Refining a minibinder against a uroporphyrinogen decarboxylase domain protein

Our target is a Peptostreptococcus protein containing a uroporphyrinogen decarboxylase (URO-D) domain. The site is made mostly of helices and loops, where nonpolar and charged side chains lie close together.

The target sequence: MPDKIDYLFCPNKQTPSLYESDTLKNTNKDPYFDVETISRLALEIKEVKKDKFCQLPFCHTLEAESFGSRIESDSYGIRINSPVLSKVEDLIDNISSPMESPRITRVKDSISILKNDDLQVIYELSGPFTILNGLLDSTTVYKGLVKKKQVMAIVLDLLKDHLINFSKDLIDLGVDIISISDSPVDISIVGPEKVKYIYDNFTREFFMELLKIADGKCLIYMCPKMARSLEEVGLIDLKRVNSLMNDYLSLKPAPRYIVTGACISRRNTDIGTRNLMQVESLK

The starting design, a 65-residue helical minibinder: DADDLLALLDAIFRRFFDDDQHHHYHNAYFRRHYDPFAKLIRDFVDALENDDEGRIGDILRDFRR

Here is the predicted structure of the unmutated complex.
């Protein structure tokens, strides 16, 4: 049991920090907006990790920014600057607009560059509560989840549609793996009843629709915190995958079910690693 | 005064989630303190569920330990 838990969490810091990047030391261009710099940073990280995959977009701010979040970047990274809304009800206007921004365009262009060079790409997709934390104060988000479930359900349904549409764009660009995480609503933070609520109002239908549009063209990866949360409340079943991780993540066509394991960005990439799991059901 | 406590919680939560989710950013302070941060938020959520927001000060005191 302890050994299996090890592959469902993010254990280490073997990914290079932005302070140590040769790409960033040798340019004054913004690695979150400049297409060529984004592409080179993604390749550098892949090579340092000895990974098969380039990973984008280095942050969890891209989706939130497209809905109006204020973003701050510097030589230390990119982050949400401050909330832009004060009430949960205010979300409806912001998330009724299309999920578009100049930075989304640049990331999509960077994906195209990487795919034109025959590189494999992972996109790290932000879940709905990660996005909401970029628009509102976190305490207001949690108050909404507890006290305003009717409004929250509408917000979650709209975000589901936007995230599915964005994922379709990523799949059409040739993204090989879409990984989704939403750590603000891990079971250790919000408890089993809220995990069930979010599953019923977002997660189940989102993954069903995502698998349908992926259609073997793109592997769908569930964050270990999400997988552990859903398994703990009995909403999914997990089965060990006996294949080597690097071979399995590269399968063409991709599996038509959800794959999970260690944190995609921090996973052990050693050639002999066999720490993947299949999600067998969405109950 | 209650607003000041909420602003402090929001600042703490934002730094925690930003640090936890960035795989290319290295902040050993927040990584070493993940479990206390998760507990802080869980206690806040529980207080909301029980209509007991008067406990926010106690929750912060327990966190600062």
């Amino acid at each position: 049991m302890p050994d299996k838990i090890d592959y469902l969490f993010c254990p280490n810091k073997q990914t290079p920090s932005l302070y140590e990047s040769d790409t960033l030391k040798n340019t004054n261009k913004d690695p979150y907006f400049d297409v060529e710099t984004i592409s080179r940073l993604a390749l550098e990280i892949k090579e340092v990790k000895k990974d098969k995959f380039c990973q984008l977009p280095f942050c969890h701010t891209l989706e939130a920014e497209s809905f109006g979040s204020r973003i701050e970047s510097d030589s230390y990274g990119i982050r949400i600057n401050s909330p832009v809304l004060s009430k949960v009800e205010d979300l409806i206007d912001n998330i009724s607009s299309p999920m578009e921004s100049p930075r989304i365009t640049r990331v999509k262009d960077s994906i195209s560059i990487l795919k034109n060079d025959d590189l494999q790409v992972i996109y790290e997709l932000s879940g709905p509560f990660t996005i909401l934390n970029g628009l509102l104060d976190s305490t207001t988000v949690y108050k909404g989840l507890v006290k305003k479930k009717q409004v929250m359900a509408i917000v979650l349904d709209l975000l589901k549609d936007h995230l599915i549409n964005f994922s379709k764009d990523l799949i059409d660009l040739g993204v090989d793996i879409i990984s989704i995480s939403d750590s603000p609503v891990d079971i250790s933070i919000v408890g089993p009843e809220k995990v069930k609520y979010i599953y019923d109002n977002f997660t189940r239908e989102f993954f069903m629709e995502l698998l349908k549009i992926a259609d073997g063209k793109c592997l769908i990866y569930m964050c270990p915190k999400m997988a552990r949360s859903l398994e703990e409340v009995g909403l999914i079943d997990l089965k060990r995958v006996n294949s080597l991780m690097n071979d399995y993540l590269s399968l063409k066509p991709a599996p038509r079910y959800i794959v999970t394991g260690a944190c995609i960005s921090r996973r052990n990439t050693d050639i002999g690693t066999r720490n993947l799991m299949q999600v067998e059901s969405l109950k | 005064d209650a607003d000041d406590l909420l602003a402090l919680l929001d600042a703490i939560f934002r730094r925690f989630f930003d640090d936890d989710q960035h795989h290319h950013y290295h902040n050993a302070y927040f990584r070493r303190h993940y479990d206390p941060f998760a507990k802080l938020i869980r206690d806040f959520v529980d207080a909301l569920e029980n209509d007991d927001e008067g406990r926010i000060g106690d929750i912060l005191r327990d966190f600062r330990r």

All the structures and outcomes here are model predictions, untested by experiment. Each step changes the best design so far, the current lead. Replacements are always in the binder, and the residues they touch belong to the target.

Step 1. We begin with F17H/D18E/H24F. In the first helix, Phe17 rests on the target's Tyr142, Pro184 and Ile189, and Asp18 on Arg79; in the following loop, His24 touches Leu18. Predicted affinity rises sharply, and this becomes the current lead. His17 keeps Pro184 and hydrogen-bonds to Tyr142, Glu18 stays on Arg79, and Phe24 nestles among Leu18, Tyr32, Ile45 and Phe58. The hydrogen bond and the nonpolar packing could both help, but we cannot divide the credit.

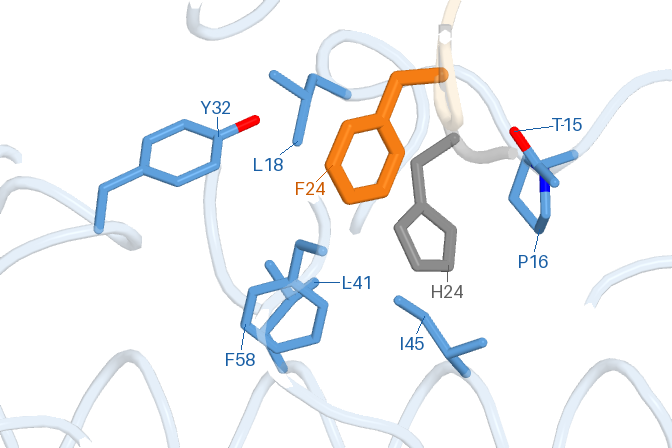
H24F near the target's Leu18, Tyr32, Ile45 and Phe58, with the old side chain gray, the new one orange and target residues blue. Dashes in these pictures mark polar contacts in a single prediction; some don't hold up in repeat predictions, and the text doesn't count them.

Step 2. Next comes F24R/V45M. Phe24 sits in the nonpolar patch we just met, while Val45, in the second helix, touches only Tyr142. The variant outperforms the current lead in silico and takes its place. Arg24 finds no stable partner, but Met45 spreads across Tyr142, Leu145, Val146, Val190 and Lys194, and Glu18 gains a salt bridge to Arg79. Methionine's long, flexible chain plausibly fills space that valine cannot reach, and the Phe24 packing appears dispensable here.

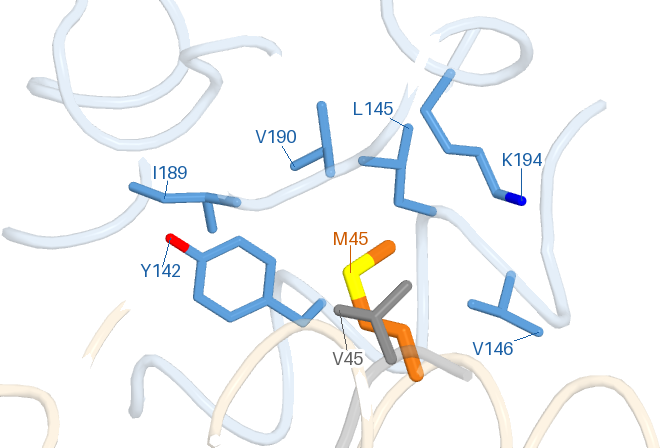
V45M among the target's Tyr142, Leu145, Val146, Val190 and Lys194.

Step 3. Now consider R42K/D51E/E53Q. Arg42 grazes the target's Ile187, Ser188, Ile189 and Gly191, Asp51 forms a salt bridge with Lys147, and Glu53, in the third helix, brushes Lys143. The set is computed to be strongly unfavorable, and we discard it. The binder can no longer be placed reliably, so there are no contacts to explain why such mild changes cost so much.

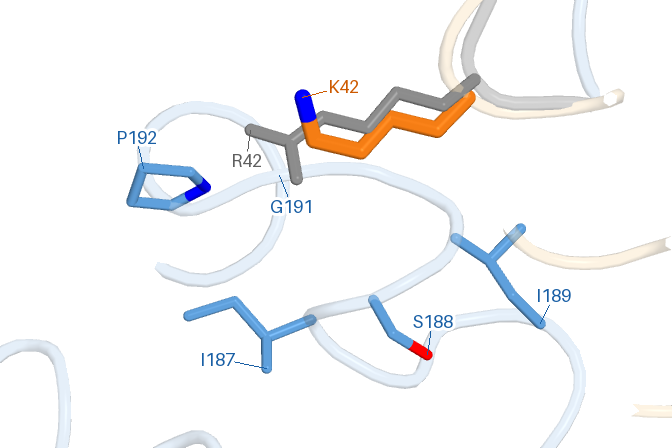
R42K beside the target's Ile187, Ser188, Ile189 and Gly191.

Step 4. In Q21R/R42Y/E53R, Gln21 starts out against the target's His60, while Arg42 and Glu53 make those same light contacts. This design is far inferior by the score and is dropped. Its position on the target is uncertain. Arg53 might repel Lys143, but that is conjecture.

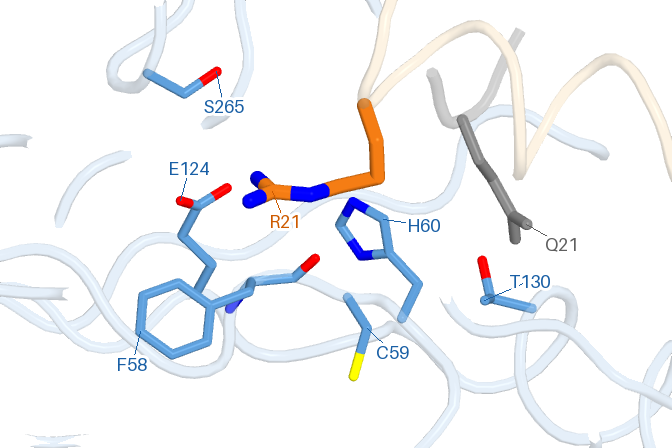
Q21R, overlaid on the earlier design's pose, near the target's Phe58, His60 and Thr130.

Step 5. Here is a single replacement, H23G. The loop residue His23 hydrogen-bonds to the target's Ser265 and leans on Arg266. Removing its side chain is predicted to boost binding, giving us a new current lead. Gly23 only skims Arg266, but the binder's neighboring His22 gains a backbone hydrogen bond to that arginine. Glycine may let the chain turn and settle more comfortably, which could outweigh the lost contacts.

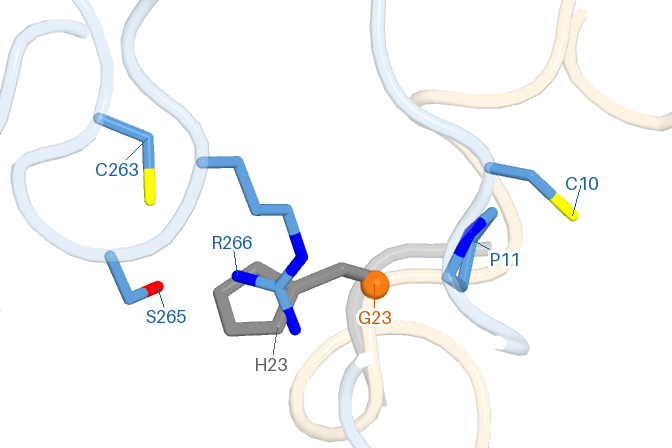
H23G next to the target's Cys263, Ser265 and Arg266.

Step 6. We move to R14Q/E18D/H26Y. Arg14 has no lasting partner, Glu18 makes its salt bridge with the target's Arg79, and His26 lies against Arg266. Predicted affinity falls steeply, so the current lead stays. No dependable binding geometry emerges. The shorter aspartate may reach Arg79 less well, though the other replacements could equally be responsible.

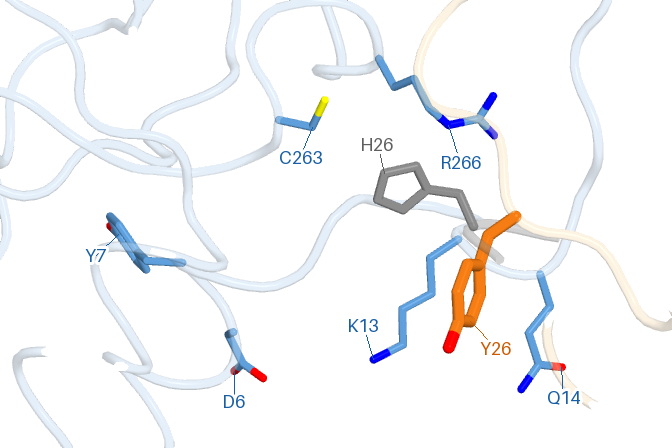
H26Y near the target's Lys13, Gln14, Cys263 and Arg266.

Step 7. D20E/Q21R/Y34Q changes three hydrogen-bonding residues. Asp20 bonds to the target's Ser183 and pairs with Lys225, Gln21 touches His60 and now bonds to Thr130, and Tyr34 bonds to Ser188. The variant underperforms badly in silico and is set aside. Glu20 keeps both partners, Arg21 stays on His60 while trading Thr130 for a backbone bond to Arg266, and Gln34 loses steady contact. The missing tyrosine is one possible cause; another is positive charge near Lys225 and Arg266.

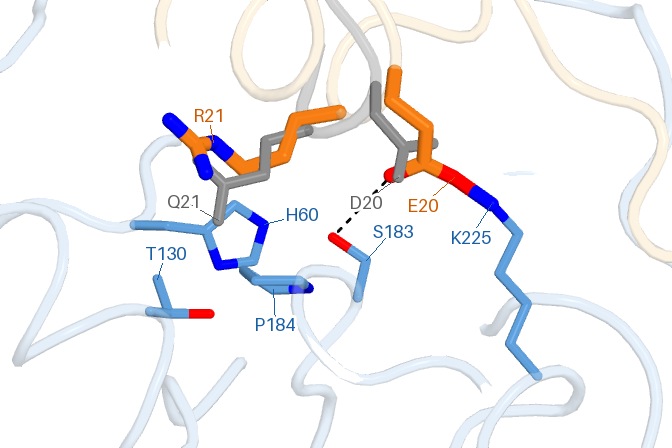
Q21R and D20E with the target's His60, Thr130, Ser183 and Lys225.

Step 8. L6E acts alone, early in the first helix, where Leu6 just reaches the target's Thr139. It is predicted to diminish binding greatly, and we keep leucine. Glu6 does form a salt bridge with Lys143, but the binder shifts and its Phe44 comes off Tyr142. The new charge pair may pull the helices away from better packing, or leucine may help hold the binder's own fold.

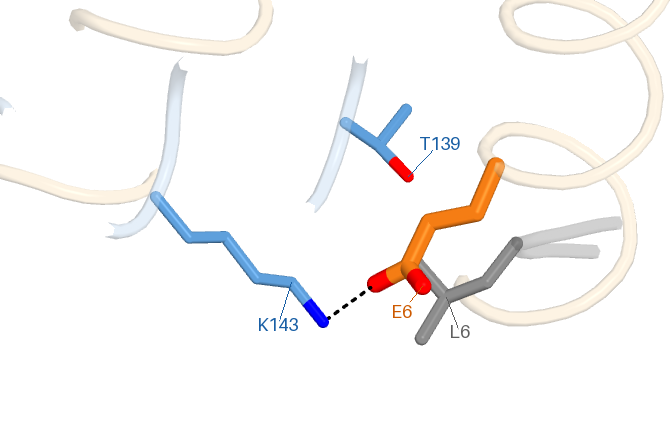
L6E beside the target's Thr139 and Lys143.

Step 9. With Q21Y we return to Gln21, which touches the target's His60 and bonds to Thr130. The design is about level by the score, and the current lead is retained. Tyr21 lies against Cys59 and His60, bonds to the Cys59 backbone and makes a backbone bond with Arg266. The Thr130 bond disappears, and the binder's Glu18 leaves Arg79 for His60. Gains and losses seem to cancel.

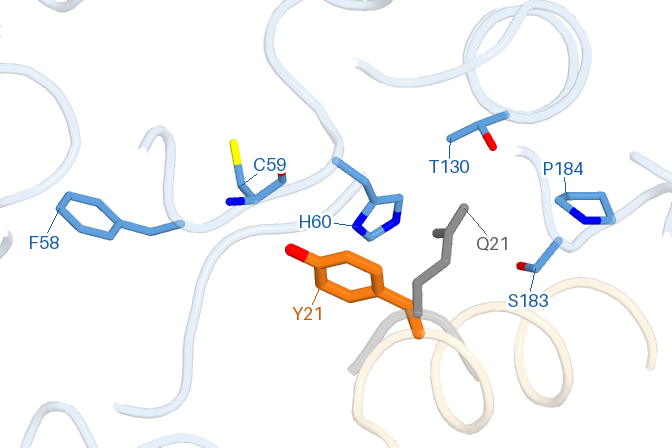
Q21Y among the target's Cys59, His60, Thr130 and Ser183.

Step 10. Take D10E/F44L. Asp10 sits against the target's Asp137, despite their like charges, and bonds to the Ser138 backbone; Phe44 covers Thr139 and Tyr142. By the score, the pair is much inferior, and we leave it behind. The model cannot settle on a placement. Leucine may cover Tyr142 less well than a ring does, or the longer acid may fit poorly beside Asp137.

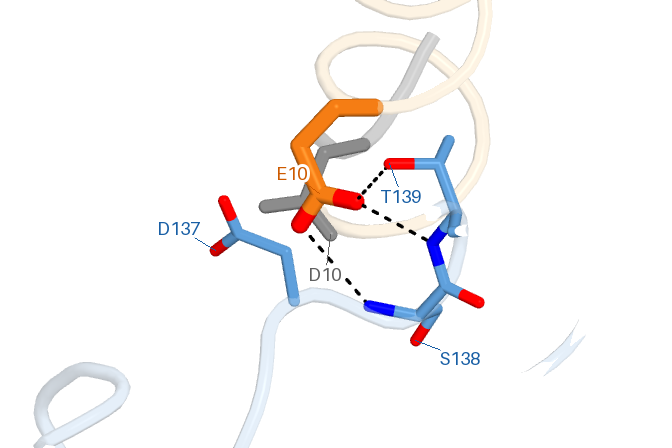
D10E alongside the target's Asp137, Ser138 and Thr139.

Step 11. Our next set is N27Q/E49L/E53W. Asn27 brushes the target's Cys10, and Glu53 brushes Lys143. Glu49 rests on Val146 and pairs with Lys194, close to the like-charged Glu193. Predicted affinity falls a long way, and the set is rejected. The docking is too uncertain to read, though leucine necessarily forfeits the salt bridge, which may contribute.

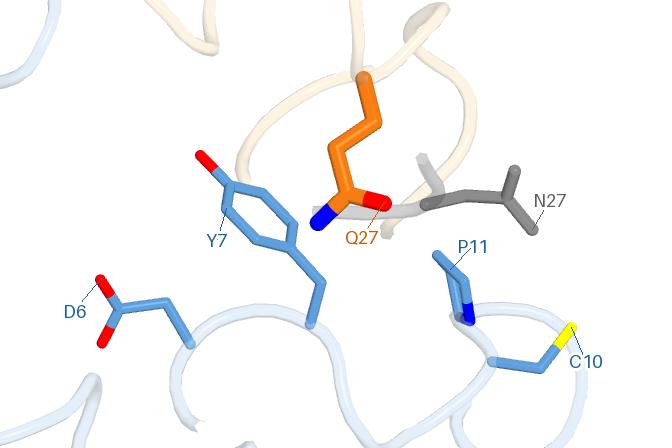
N27Q, overlaid on the earlier design's pose, near the target's Tyr7, Cys10 and Pro11.

Step 12. G23E/R42W enlarges two residues. Gly23 skims the target's Arg266, while Arg42 now rests on Ile189 and bonds to the Ser188 backbone. The combination is computed to be very unfavorable and goes no further. We get no trustworthy complex. Glutamate could stiffen the turn, and tryptophan cannot reproduce arginine's reach and charge; either might matter.

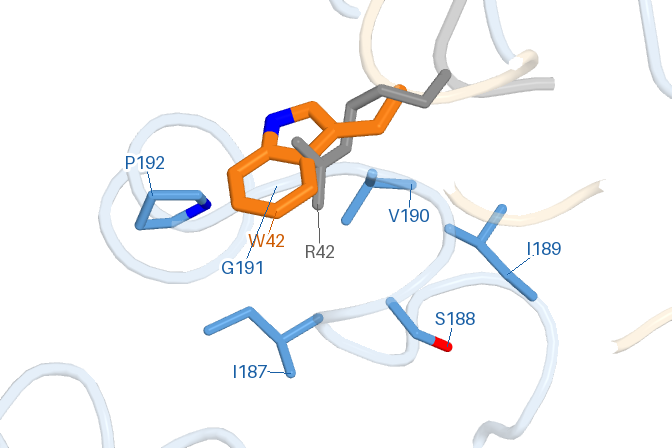
R42W beside the target's Ser188, Ile189, Val190 and Gly191.

Step 13. We turn to L6V/R14K/A38F. Leu6 lightly touches the target's Thr139, Arg14 lacks a regular partner, and Ala38 sits on Ile189. In silico, the variant underperforms the current lead, which we keep. Val6 contacts Thr139, Lys14 bonds to the Asn81 backbone, and Phe38 stays on Ile189. However, the binder moves, losing the bonds from its His17 to Tyr142 and its His22 to Arg266. Perhaps the bulky ring at 38 displaces it.

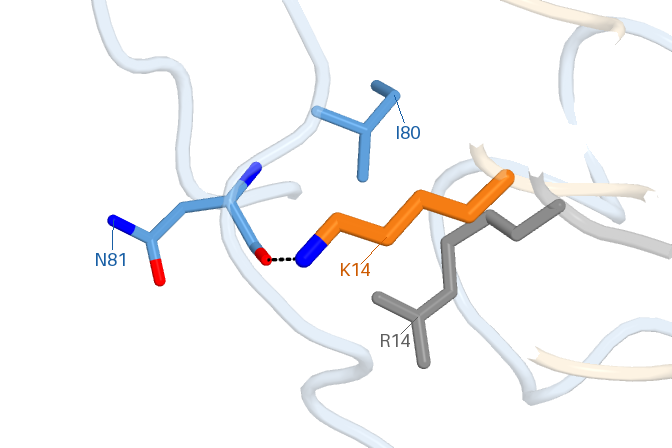
R14K near the target's Ile80 and Asn81.

Step 14. Now D20E/M45Y/E53M. Asp20 engages the target's Ser183 and Lys225, Met45 fills the patch around Tyr142 and Val146, and Glu53 grazes Lys143. Together these replacements are predicted to diminish binding severely, and none is kept. Without a credible placement, we can only suspect that a rigid tyrosine fits poorly where methionine bends.

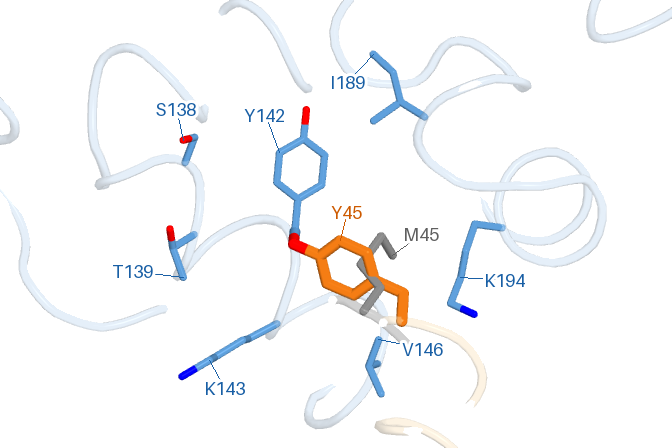
M45Y among the target's Tyr142, Val146, Ile189 and Lys194.

Step 15. In D10F/F16I/A38V, Asp10 starts against the target's Asp137 and the Ser138 backbone, while Phe16 and Ala38 both touch Ile189. The result is computed to be highly unfavorable, so the current lead stands. Phe10 lands on Ser138, Thr139 and Tyr142, Val38 touches Ser188 and Ile189, and Ile16 loses steady contact. The binder shifts: its Phe13 leaves Ser138 and Thr139, and its His17 loses the Tyr142 bond. Phe10 may be competing for the place Phe13 held.

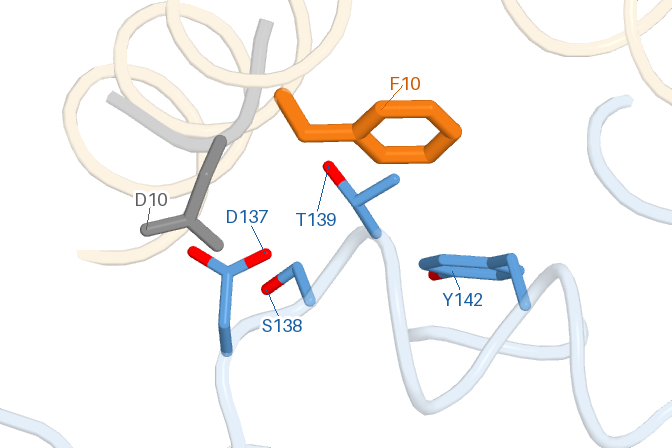
D10F against the target's Asp137, Ser138, Thr139 and Tyr142.

The best design overall comes from step 5 and carries F17H/D18E/H23G/H24R/V45M. It is far superior to the start by the score, with a confidently modelled interface.

Its sequence: DADDLLALLDAIFRRFHEDDQHGRYHNAYFRRHYDPFAKLIRDFMDALENDDEGRIGDILRDFRR

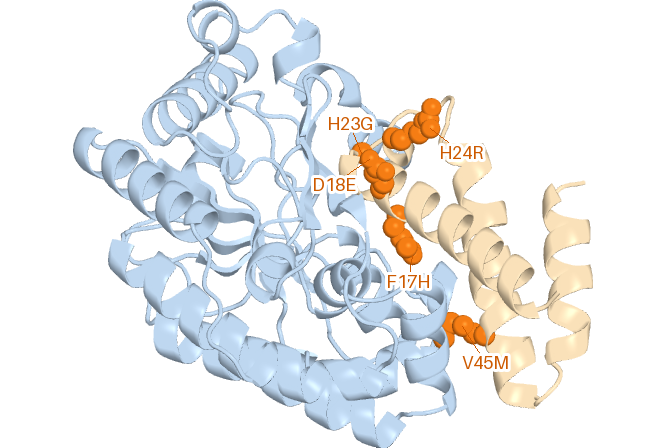
The whole final complex, with the target pale blue, the binder pale orange and side chains that differ from the start as orange spheres.

So what does this target want? The predictions favor nonpolar coverage of its Thr139, Tyr142, Val146 and Ile189. The binder supplies this with aromatic rings at 13, 16 and 44, aliphatic side chains at 41 and 48, a small alanine at 38 and a flexible methionine at 45.

Around that core, the favored design uses polar partners: His17 for the target's Tyr142, Asp10 and Arg42 for the backbone at Ser138 and Ser188, and Tyr34 for the Ser188 hydrogen bond. Acids at binder positions 18, 20, 49 and 51 meet Arg79, Lys225, Lys194 and Lys147. Glycine is preferred to histidine at 23, and position 21 accepts glutamine or tyrosine.

The predictions argue against glutamate at 6, and against new contacts that come at the cost of shifting the binder on Tyr142. They also suggest caution with bulk at 10 and 38 and with replacing Arg42 or Glu53, though those changes were only ever tried alongside others.